# A minibinder for a Fibrobacterota protein-tyrosine-phosphatase

The target is a protein-tyrosine-phosphatase from Fibrobacterota.

Target sequence: MKNILVICTGNICRSPTGEYLLKKELGPDFNVMSAGLGALVDHPAHETSQKIAMEHGVDMSAHRARQINLDILKWADLVLTMENGHKQELLAKYPFLEGKVFRYGDPQRVDVPDPYRRPESAFVLAWNFISKLTPYWVEKIKQSEQK

Starting binder: YYEEEEEEAGGSRSQRRQQLIAMIEALAEAIAKRFKELAERGDDEESSEMAEILAEAIRVAVEAAKEEEDEEDMADFVEFLAEVLRNIMDNLDQ

This is the structural model for those sequences.
Amino acid sequence: MKNILVICTGNICRSPTGEYLLKKELGPDFNVMSAGLGALVDHPAHETSQKIAMEHGVDMSAHRARQINLDILKWADLVLTMENGHKQELLAKYPFLEGKVFRYGDPQRVDVPDPYRRPESAFVLAWNFISKLTPYWVEKIKQSEQK
Amino acid sequence: YYEEEEEEAGGSRSQRRQQLIAMIEALAEAIAKRFKELAERGDDEESSEMAEILAEAIRVAVEAAKEEEDEEDMADFVEFLAEVLRNIMDNLDQ
């Protein structure tokens, strides 16, 4: 499992955060991308998400939002969605994804809340959920490569 | 205009701010309780540890919300937490 795709709606607040945290922890032997179900194509990561990430030493300034497409979905070995609704939408449209789509919050069966158009405190909450859930996925991804 | 607030509404803004903080704290406590309920259904020590970790994540965000200068932003965060709680409760019904 070397190709990881992180998905949210707009690809500016949550999935870039997941992408960059996974990249940081997995290192260069893994390929991580993010995309949106209704992306703000070519937009940078949200300024508040970037601010909070930088406070934790994570530079997302290179991120540009992208729309999901069949090529990206076929490329992915693992798809991580921010919400259960994202997972269900993907599986309804792309049945071949069955078995490789999981919610980022699945360890606790929760959604990562959407901070878009919310105050900074909502972005802090989303950051904290993603950052605290990331170690679980890093361990799971690395374990799959040891097989 | 509520500019006479320097006399009465200054106290009124303080009262509303305190009410918003109390709502935020009550919602955060409710969410933490629901994380514990979800973890107990898993009957798994890793689930219990994740529940505590996510409860801490919420507490950090609550402290950030208490630093909001705009009471409308605080009210928006209350609505945000209510959505989070609702989503967790929907998961408990599964």
């Amino acid at each position: 499992m070397k190709n990881i795709l992180v998905i949210c709606t707009g690809n500016i607040c949550r999935s870039p955060t997941g992408e960059y945290l996974l990249k940081k922890e997995l290192g260069p032997d893994f390929n991580v991308m993010s995309a949106g179900l209704g992306a703000l194509v070519d937009h940078p990561a949200h300024e508040t998400s970037q601010k909070i990430a930088m406070e934790h030493g994570v530079d997302m300034s290179a991120h540009r939002a992208r729309q999901i497409n069949l090529d990206i979905l076929k490329w992915a070995d693992l798809v991580l969605t921010m919400e259960n609704g994202h997972k269900q939408e993907l599986l309804a449209k792309y049945p071949f994804l069955e078995g490789k789509v999981f919610r980022y919050g699945d360890p606790q069966r929760v959604d990562v809340p959407d901070p878009y158009r919310r105050p900074e405190s909502a972005f802090v909450l989303a950051w904290n959920f993603i950052s605290k859930l990331t170690p679980y996925w890093v361990e799971k991804i690395k374990q799959s490569e040891q097989k | 205009y509520y500019e006479e607030e320097e006399e009465e509404a200054g106290g009124s803004r303080s009262q509303r701010r305190q009410q918003l903080i109390a709502m935020i704290e009550a919602l955060a406590e409710a969410i933490a309780k629901r994380f514990k309920e979800l973890a107990e259904r898993g009957d798994d020590e890793e689930s219990s540890e994740m529940a505590e970790i996510l409860a801490e994540a919420i507490r950090v965000a609550v402290e950030a919300a208490k630093e909001e200068e705009d009471e409308e932003d605080m009210a928006d965060f209350v609505e945000f937490l209510a959505e989070v709680l609702r989503n967790i409760m929907d998961n408990l019904d599964q």

All structures and changes in binding described here are computed predictions, unconfirmed by measurement.

## L81N

The binder bearing L81N is predicted to stick to the target far worse than the starting design, which remains the working design. Leu81, on the binder's third helix, only grazes the target's Leu125, yet the asparagine mutant has no reliable docked position. The leucine may support the binder's own hydrophobic core, where a polar amide would be costly.

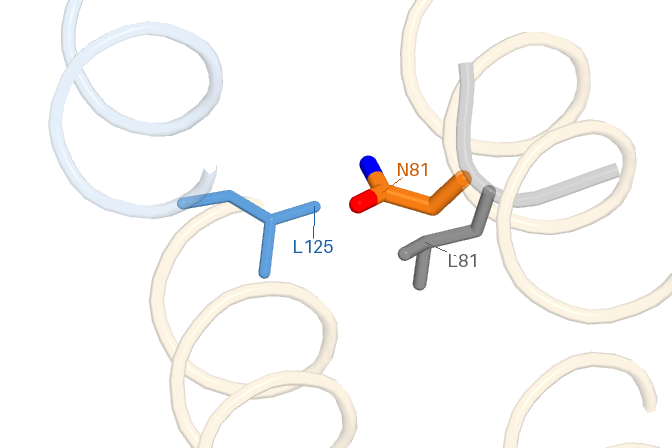
L81N beside the target's Leu125, with the old side chain gray, the new one orange and the target's residues blue. Dashes in these pictures mark polar contacts in a single prediction; only those that persist from model to model count as bonds in the text.

## A61Q and D73W

When A61Q and D73W are applied, contact with the target should weaken sharply. Ala61, on the binder's second helix, lies against the target's Val124 and Leu125, while Asp73, on the third, meets its Pro119. The mutant cannot be placed with confidence. Both replacements add bulk, so either could crowd the interface.

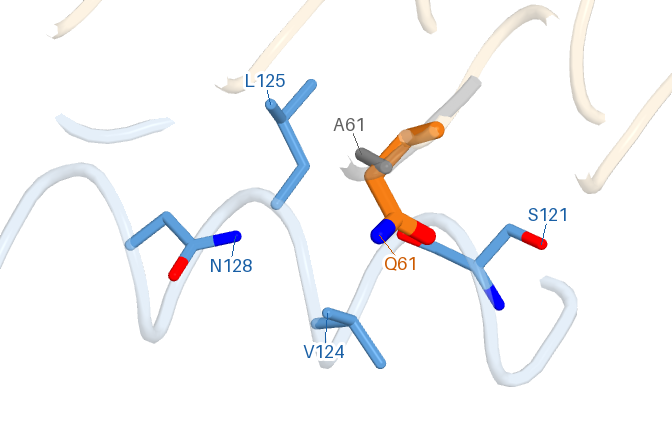
A61Q with the target's Ser121, Val124, Leu125 and Asn128.

## Y1S and A65G

Introduced together, Y1S and A65G are a neutral change for predicted binding, and neither is kept. The binder's first residue makes no lasting target contact as tyrosine or serine. Its position 65 only brushes the target's Ser121, with or without the methyl group, so there seems little to lose.

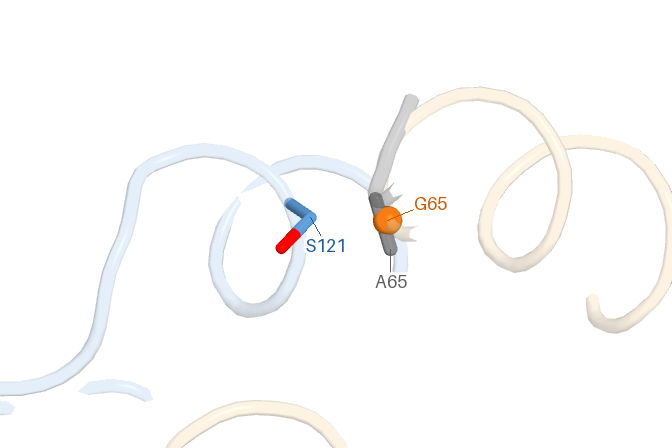
A65G next to the target's Ser121.

## L54Q

The binder bearing L54Q is expected to hold the target less well than the working design. Leu54, on the second helix, rests on the target's Gln108 and Phe129. Glutamine keeps the contact with Gln108 but loses the aromatic ring, probably because an amide is a poorer partner for that nonpolar surface.

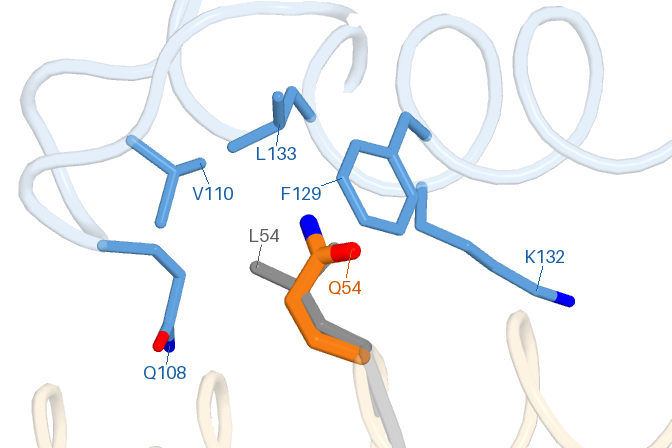
L54Q among the target's Gln108, Val110, Phe129, Lys132 and Leu133.

## L54S

With L54S applied, the modelled association should weaken. Serine touches the target's Gln108 and forms a hydrogen bond with it, but, like glutamine, gives up Phe129. The two mutants suggest that hydrophobic cover of this ring is worth more than a new polar contact. Leu54 stays in the binder.

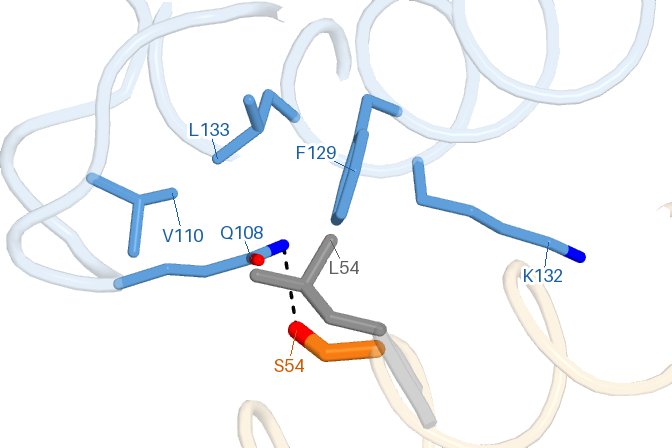
L54S with the target's Gln108, Phe129 and neighboring residues.

## A57Y

Introduced into this binder, A57Y is a major setback for predicted binding. Ala57 sits against the target's Asn128 and Phe129, with a backbone hydrogen bond to Asn128. Tyrosine touches Asn128 and Lys132 instead, losing both the bond and Phe129.

Along the same binder helix, Met50 leaves the target's Leu133 and Ala61 leaves its Val124. The large ring probably displaces a helix that alanine allows to lie close.

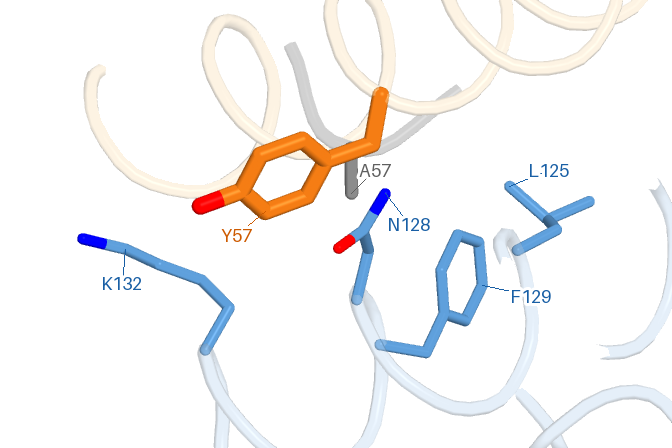
A57Y beside the target's Leu125, Asn128, Phe129 and Lys132.

## F80R

The F80R mutant is predicted to stick far less well than the working design. Phe80, on the binder's third helix, nestles among the target's Pro113, Asp114, Pro115, Arg118, Ala122 and Leu125. With arginine, no dependable complex emerges. A positive charge likely suits this largely nonpolar site poorly, especially beside Arg118.

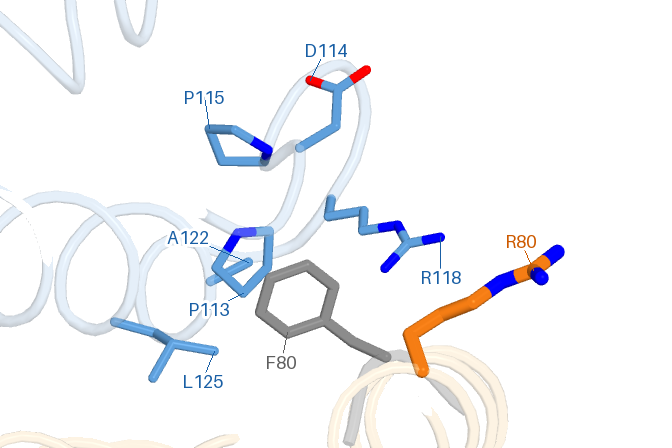
F80R among the target's Pro113, Asp114, Pro115, Arg118, Ala122 and Leu125.

## I58L and N87F

When I58L and N87F are applied, predicted binding falls steeply. The binder's Ile58 bridges the target's Leu125 and Phe129, whereas leucine, branched differently, reaches only Leu125. At binder position 87, phenylalanine loses asparagine's faint contact with the target's Asp111.

Hydrogen bonds from the binder's Glu68 to Ser121 and Asp76 to Arg118 also vanish. The effects of the two replacements cannot be separated.

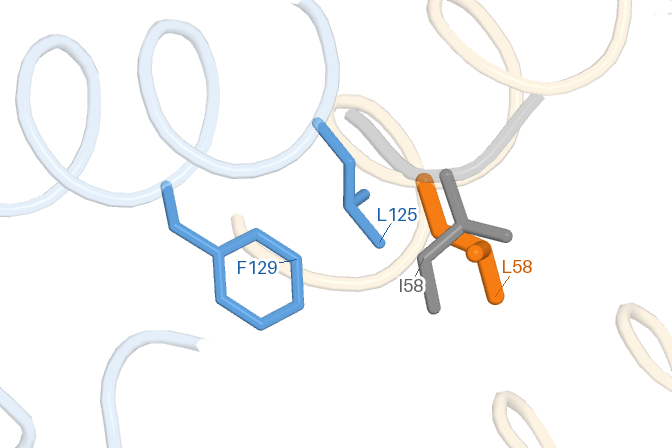
I58L with the target's Leu125 and Phe129.

## D76M

D76M is a roughly neutral change for computed binding and is not carried forward. The binder's Asp76 forms a salt bridge and a backbone hydrogen bond with the target's Arg118 and touches its Pro119. Methionine simply lies against both, while the binder's Glu68 loses its bonds to Ser121. Nonpolar contact may make up for the lost charge pair.

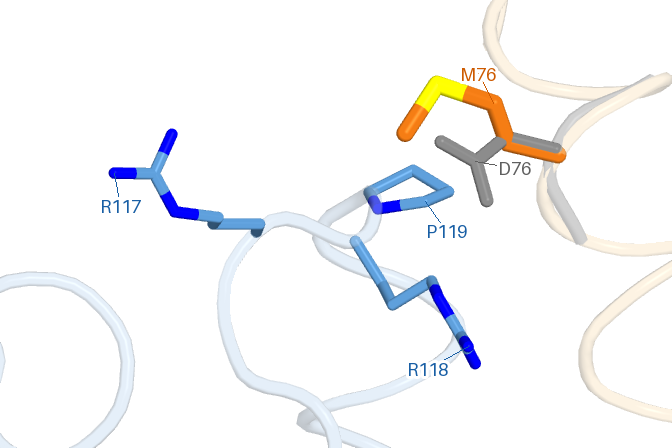
D76M near the target's Arg117, Arg118 and Pro119.

## I53V and A57L

The binder bearing I53V and A57L is predicted to bind less well than the working design. Valine retains isoleucine's contact with the target's Lys132. Leucine at 57 still meets Asn128 and Phe129, but without the backbone hydrogen bond.

Despite new contacts elsewhere, the binder's Phe35 loses Phe129, and its Ile58 loses both Leu125 and Phe129. This fits the crowding inferred for Tyr57, although the valine may contribute.

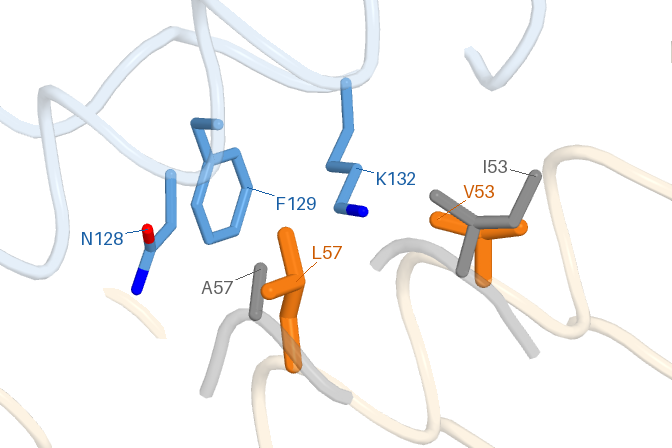
A57L and I53V with the target's Asn128, Phe129 and Lys132.

## E63K

When E63K is applied, contact with the target should strengthen, and this mutant becomes the working design. Neither glutamate nor lysine at this second-helix position touches the target persistently. Nearby, the binder's Glu69 takes over from Glu68, hydrogen bonding to the target's Ser121 and to the backbone of its Glu120.

The effect appears indirect. Reversing a charge on this acidic binder may adjust the end of the helix, but the contacts do not establish a cause.

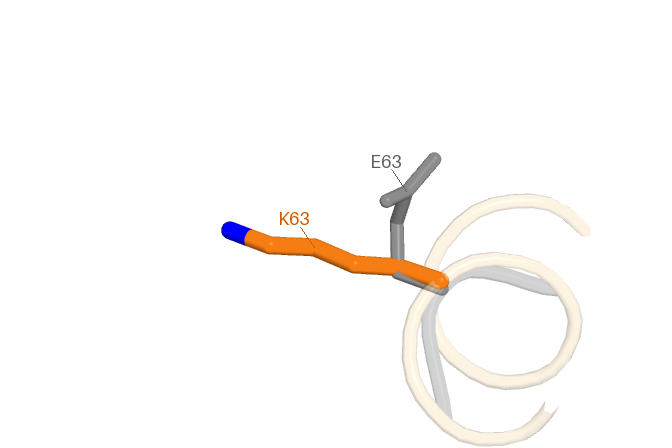
E63K, with no target residue near enough to be drawn.

## L81D

Introduced into the new working design, L81D is a severe setback for predicted binding. As with asparagine, a marginal contact with the target's Leu125 gives way to an uncertain complex. Both results suggest a structural role for the binder's Leu81, since burying a carboxylate is generally costly.

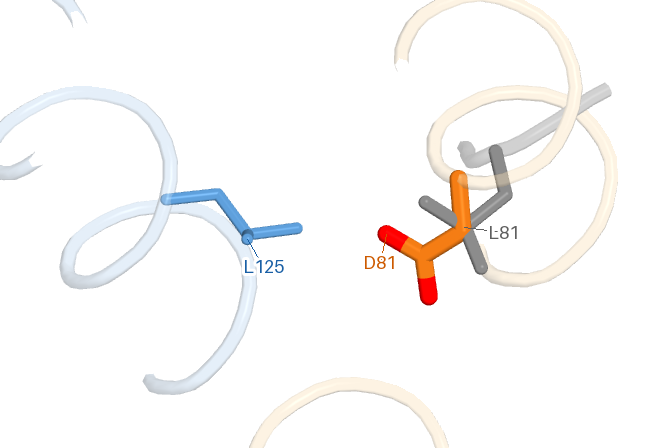
L81D beside the target's Leu125.

## D73E and F77W

The mutant bearing D73E and F77W is expected to stick far worse than the working design. The binder's Asp73 lies on the target's Pro119, and Phe77, one turn along, covers its Ser121 and Ala122. The mutant finds no convincing placement. Both replacements preserve chemical character but add size, so either may exceed the available room.

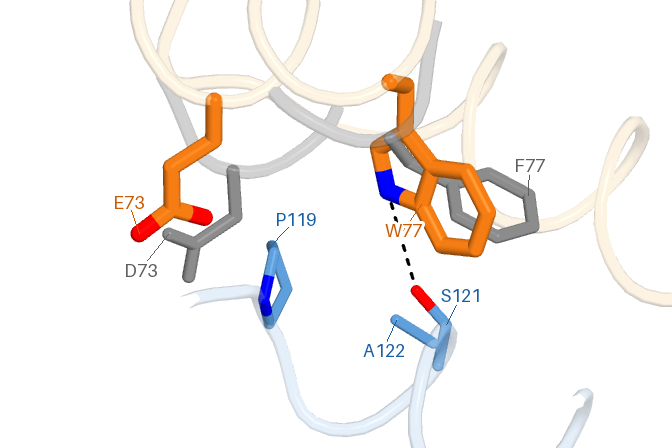
F77W and D73E with the target's Pro119, Ser121 and Ala122.

## F77T

With F77T applied, the predicted interaction weakens greatly. No reliable binding geometry remains. Threonine is small and polar, and probably cannot fill the space that the binder's phenylalanine occupies against the target's Ser121 and Ala122. This single replacement shows that the prediction is sensitive to position 77 itself.

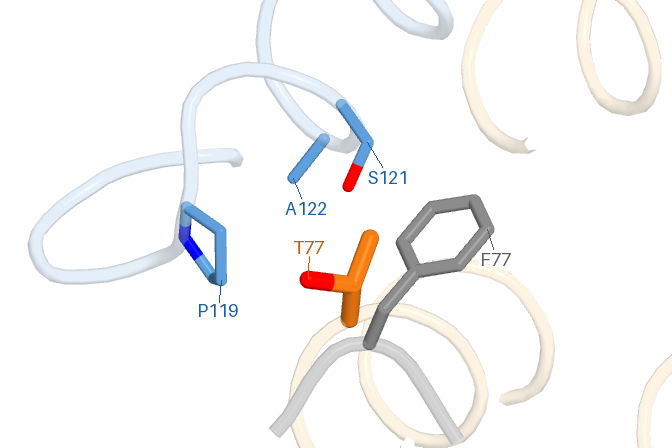
F77T, laid onto the earlier design's pose, with the target's Pro119, Ser121 and Ala122.

## F35L and A64H

Introduced together, F35L and A64H are an improvement for predicted binding, and both join E63K in the working design. On the binder's first helix, Phe35 contacts the target's Val110 and Phe129. Leucine gives these up and makes a backbone hydrogen bond to Gln108.

The binder's Ala64 hardly reaches the target's Val124, whereas histidine lies against Val124 and Glu120 and hydrogen bonds to Glu120 and Ser121. Its polar ring seems well matched to this mixed surface. The binder's Ala51 and Ala65 also gain backbone bonds to Gln108 and Ser121, respectively, though its Phe80 loses Pro115. Neither replacement can be credited alone.

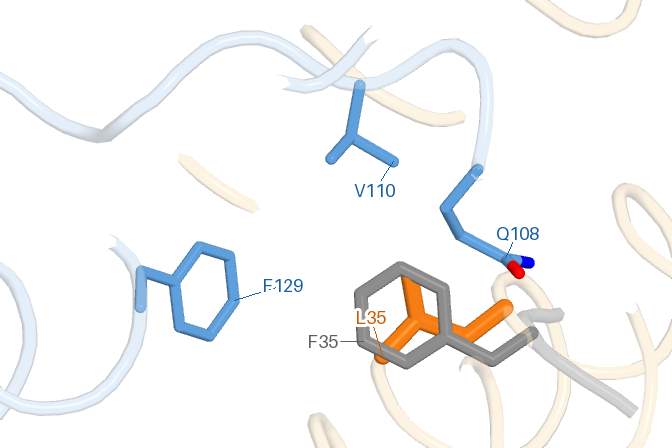
F35L with the target's Gln108, Val110 and Phe129.

## L38F and A65V

The binder bearing L38F and A65V is predicted to hold the target far less well than the working design. Leu38 and Ala65 make backbone hydrogen bonds to the target's Arg109 and Ser121, respectively, and neither new residue keeps a steady contact. The binder's Leu35 and Ala51 also lose their bonds to Gln108, and its Ala61 leaves Val124. Added bulk at either site may prevent close approach.

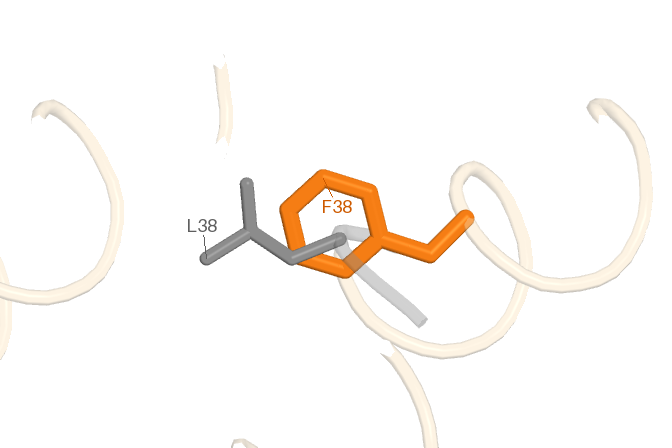
L38F, with the old binder laid onto the new pose and no target residue near enough to be drawn.

## F77R and F80A

When F77R and F80A are applied, modelled binding drops sharply, and the working design is retained. The binder loses the ring covering the target's Ser121 and Ala122, along with the ring set among Pro113, Arg118, Ala122 and Leu125. No trustworthy complex results, consistent with the earlier single replacements at both positions.

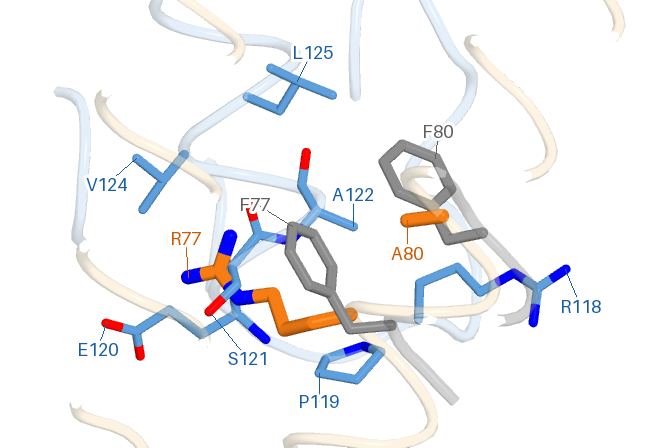
F80A and F77R, laid onto the earlier design's pose, with target residues including Arg118, Ser121, Ala122 and Leu125.

## What the target asks of a binder

The best design carries F35L, E63K and A64H. It is predicted to bind far better than the starting design, with a confidently modelled interface.

Final binder: YYEEEEEEAGGSRSQRRQQLIAMIEALAEAIAKRLKELAERGDDEESSEMAEILAEAIRVAVKHAKEEEDEEDMADFVEFLAEVLRNIMDNLDQ

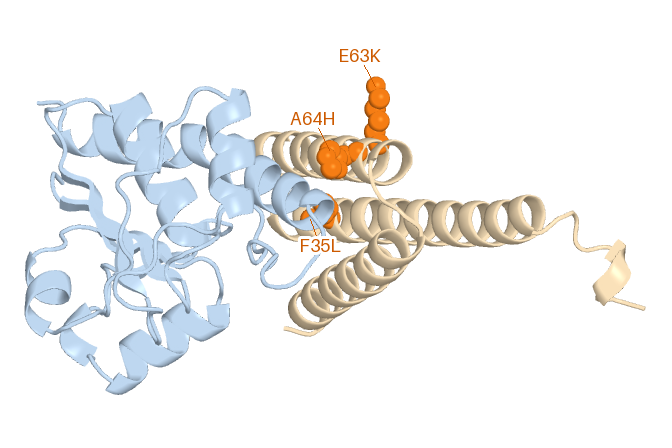
The final complex, with the target pale blue, the binder pale orange and the side chains that differ from the start as orange spheres.

The predictions favor close hydrophobic contact with the target helix bearing Ala122, Val124, Leu125 and Phe129, and with the adjoining Pro113 loop. On the binder, this means phenylalanines at 77 and 80, leucine at 54 and a small alanine at 57. Ile58 and Ala61 also look worth keeping, though they were replaced only in pairs. Leu81 appears to need its hydrophobic character despite little target contact.

Around this center, the favored design offers polar partners. Its His64 and Glu69 engage the target's Glu120 and Ser121, and backbone bonds from Leu35, Leu38 and Ala51 reach Gln108 and Arg109. Its Asp76, Glu79 and Glu83 pair with Arg118, although position 76 tolerates methionine. Lysine is preferred to glutamate at binder position 63, away from direct contact.

The predictions argue against polar or charged side chains at binder positions 54, 77, 80 and 81, and against added bulk where the helices lie close, most clearly at 57.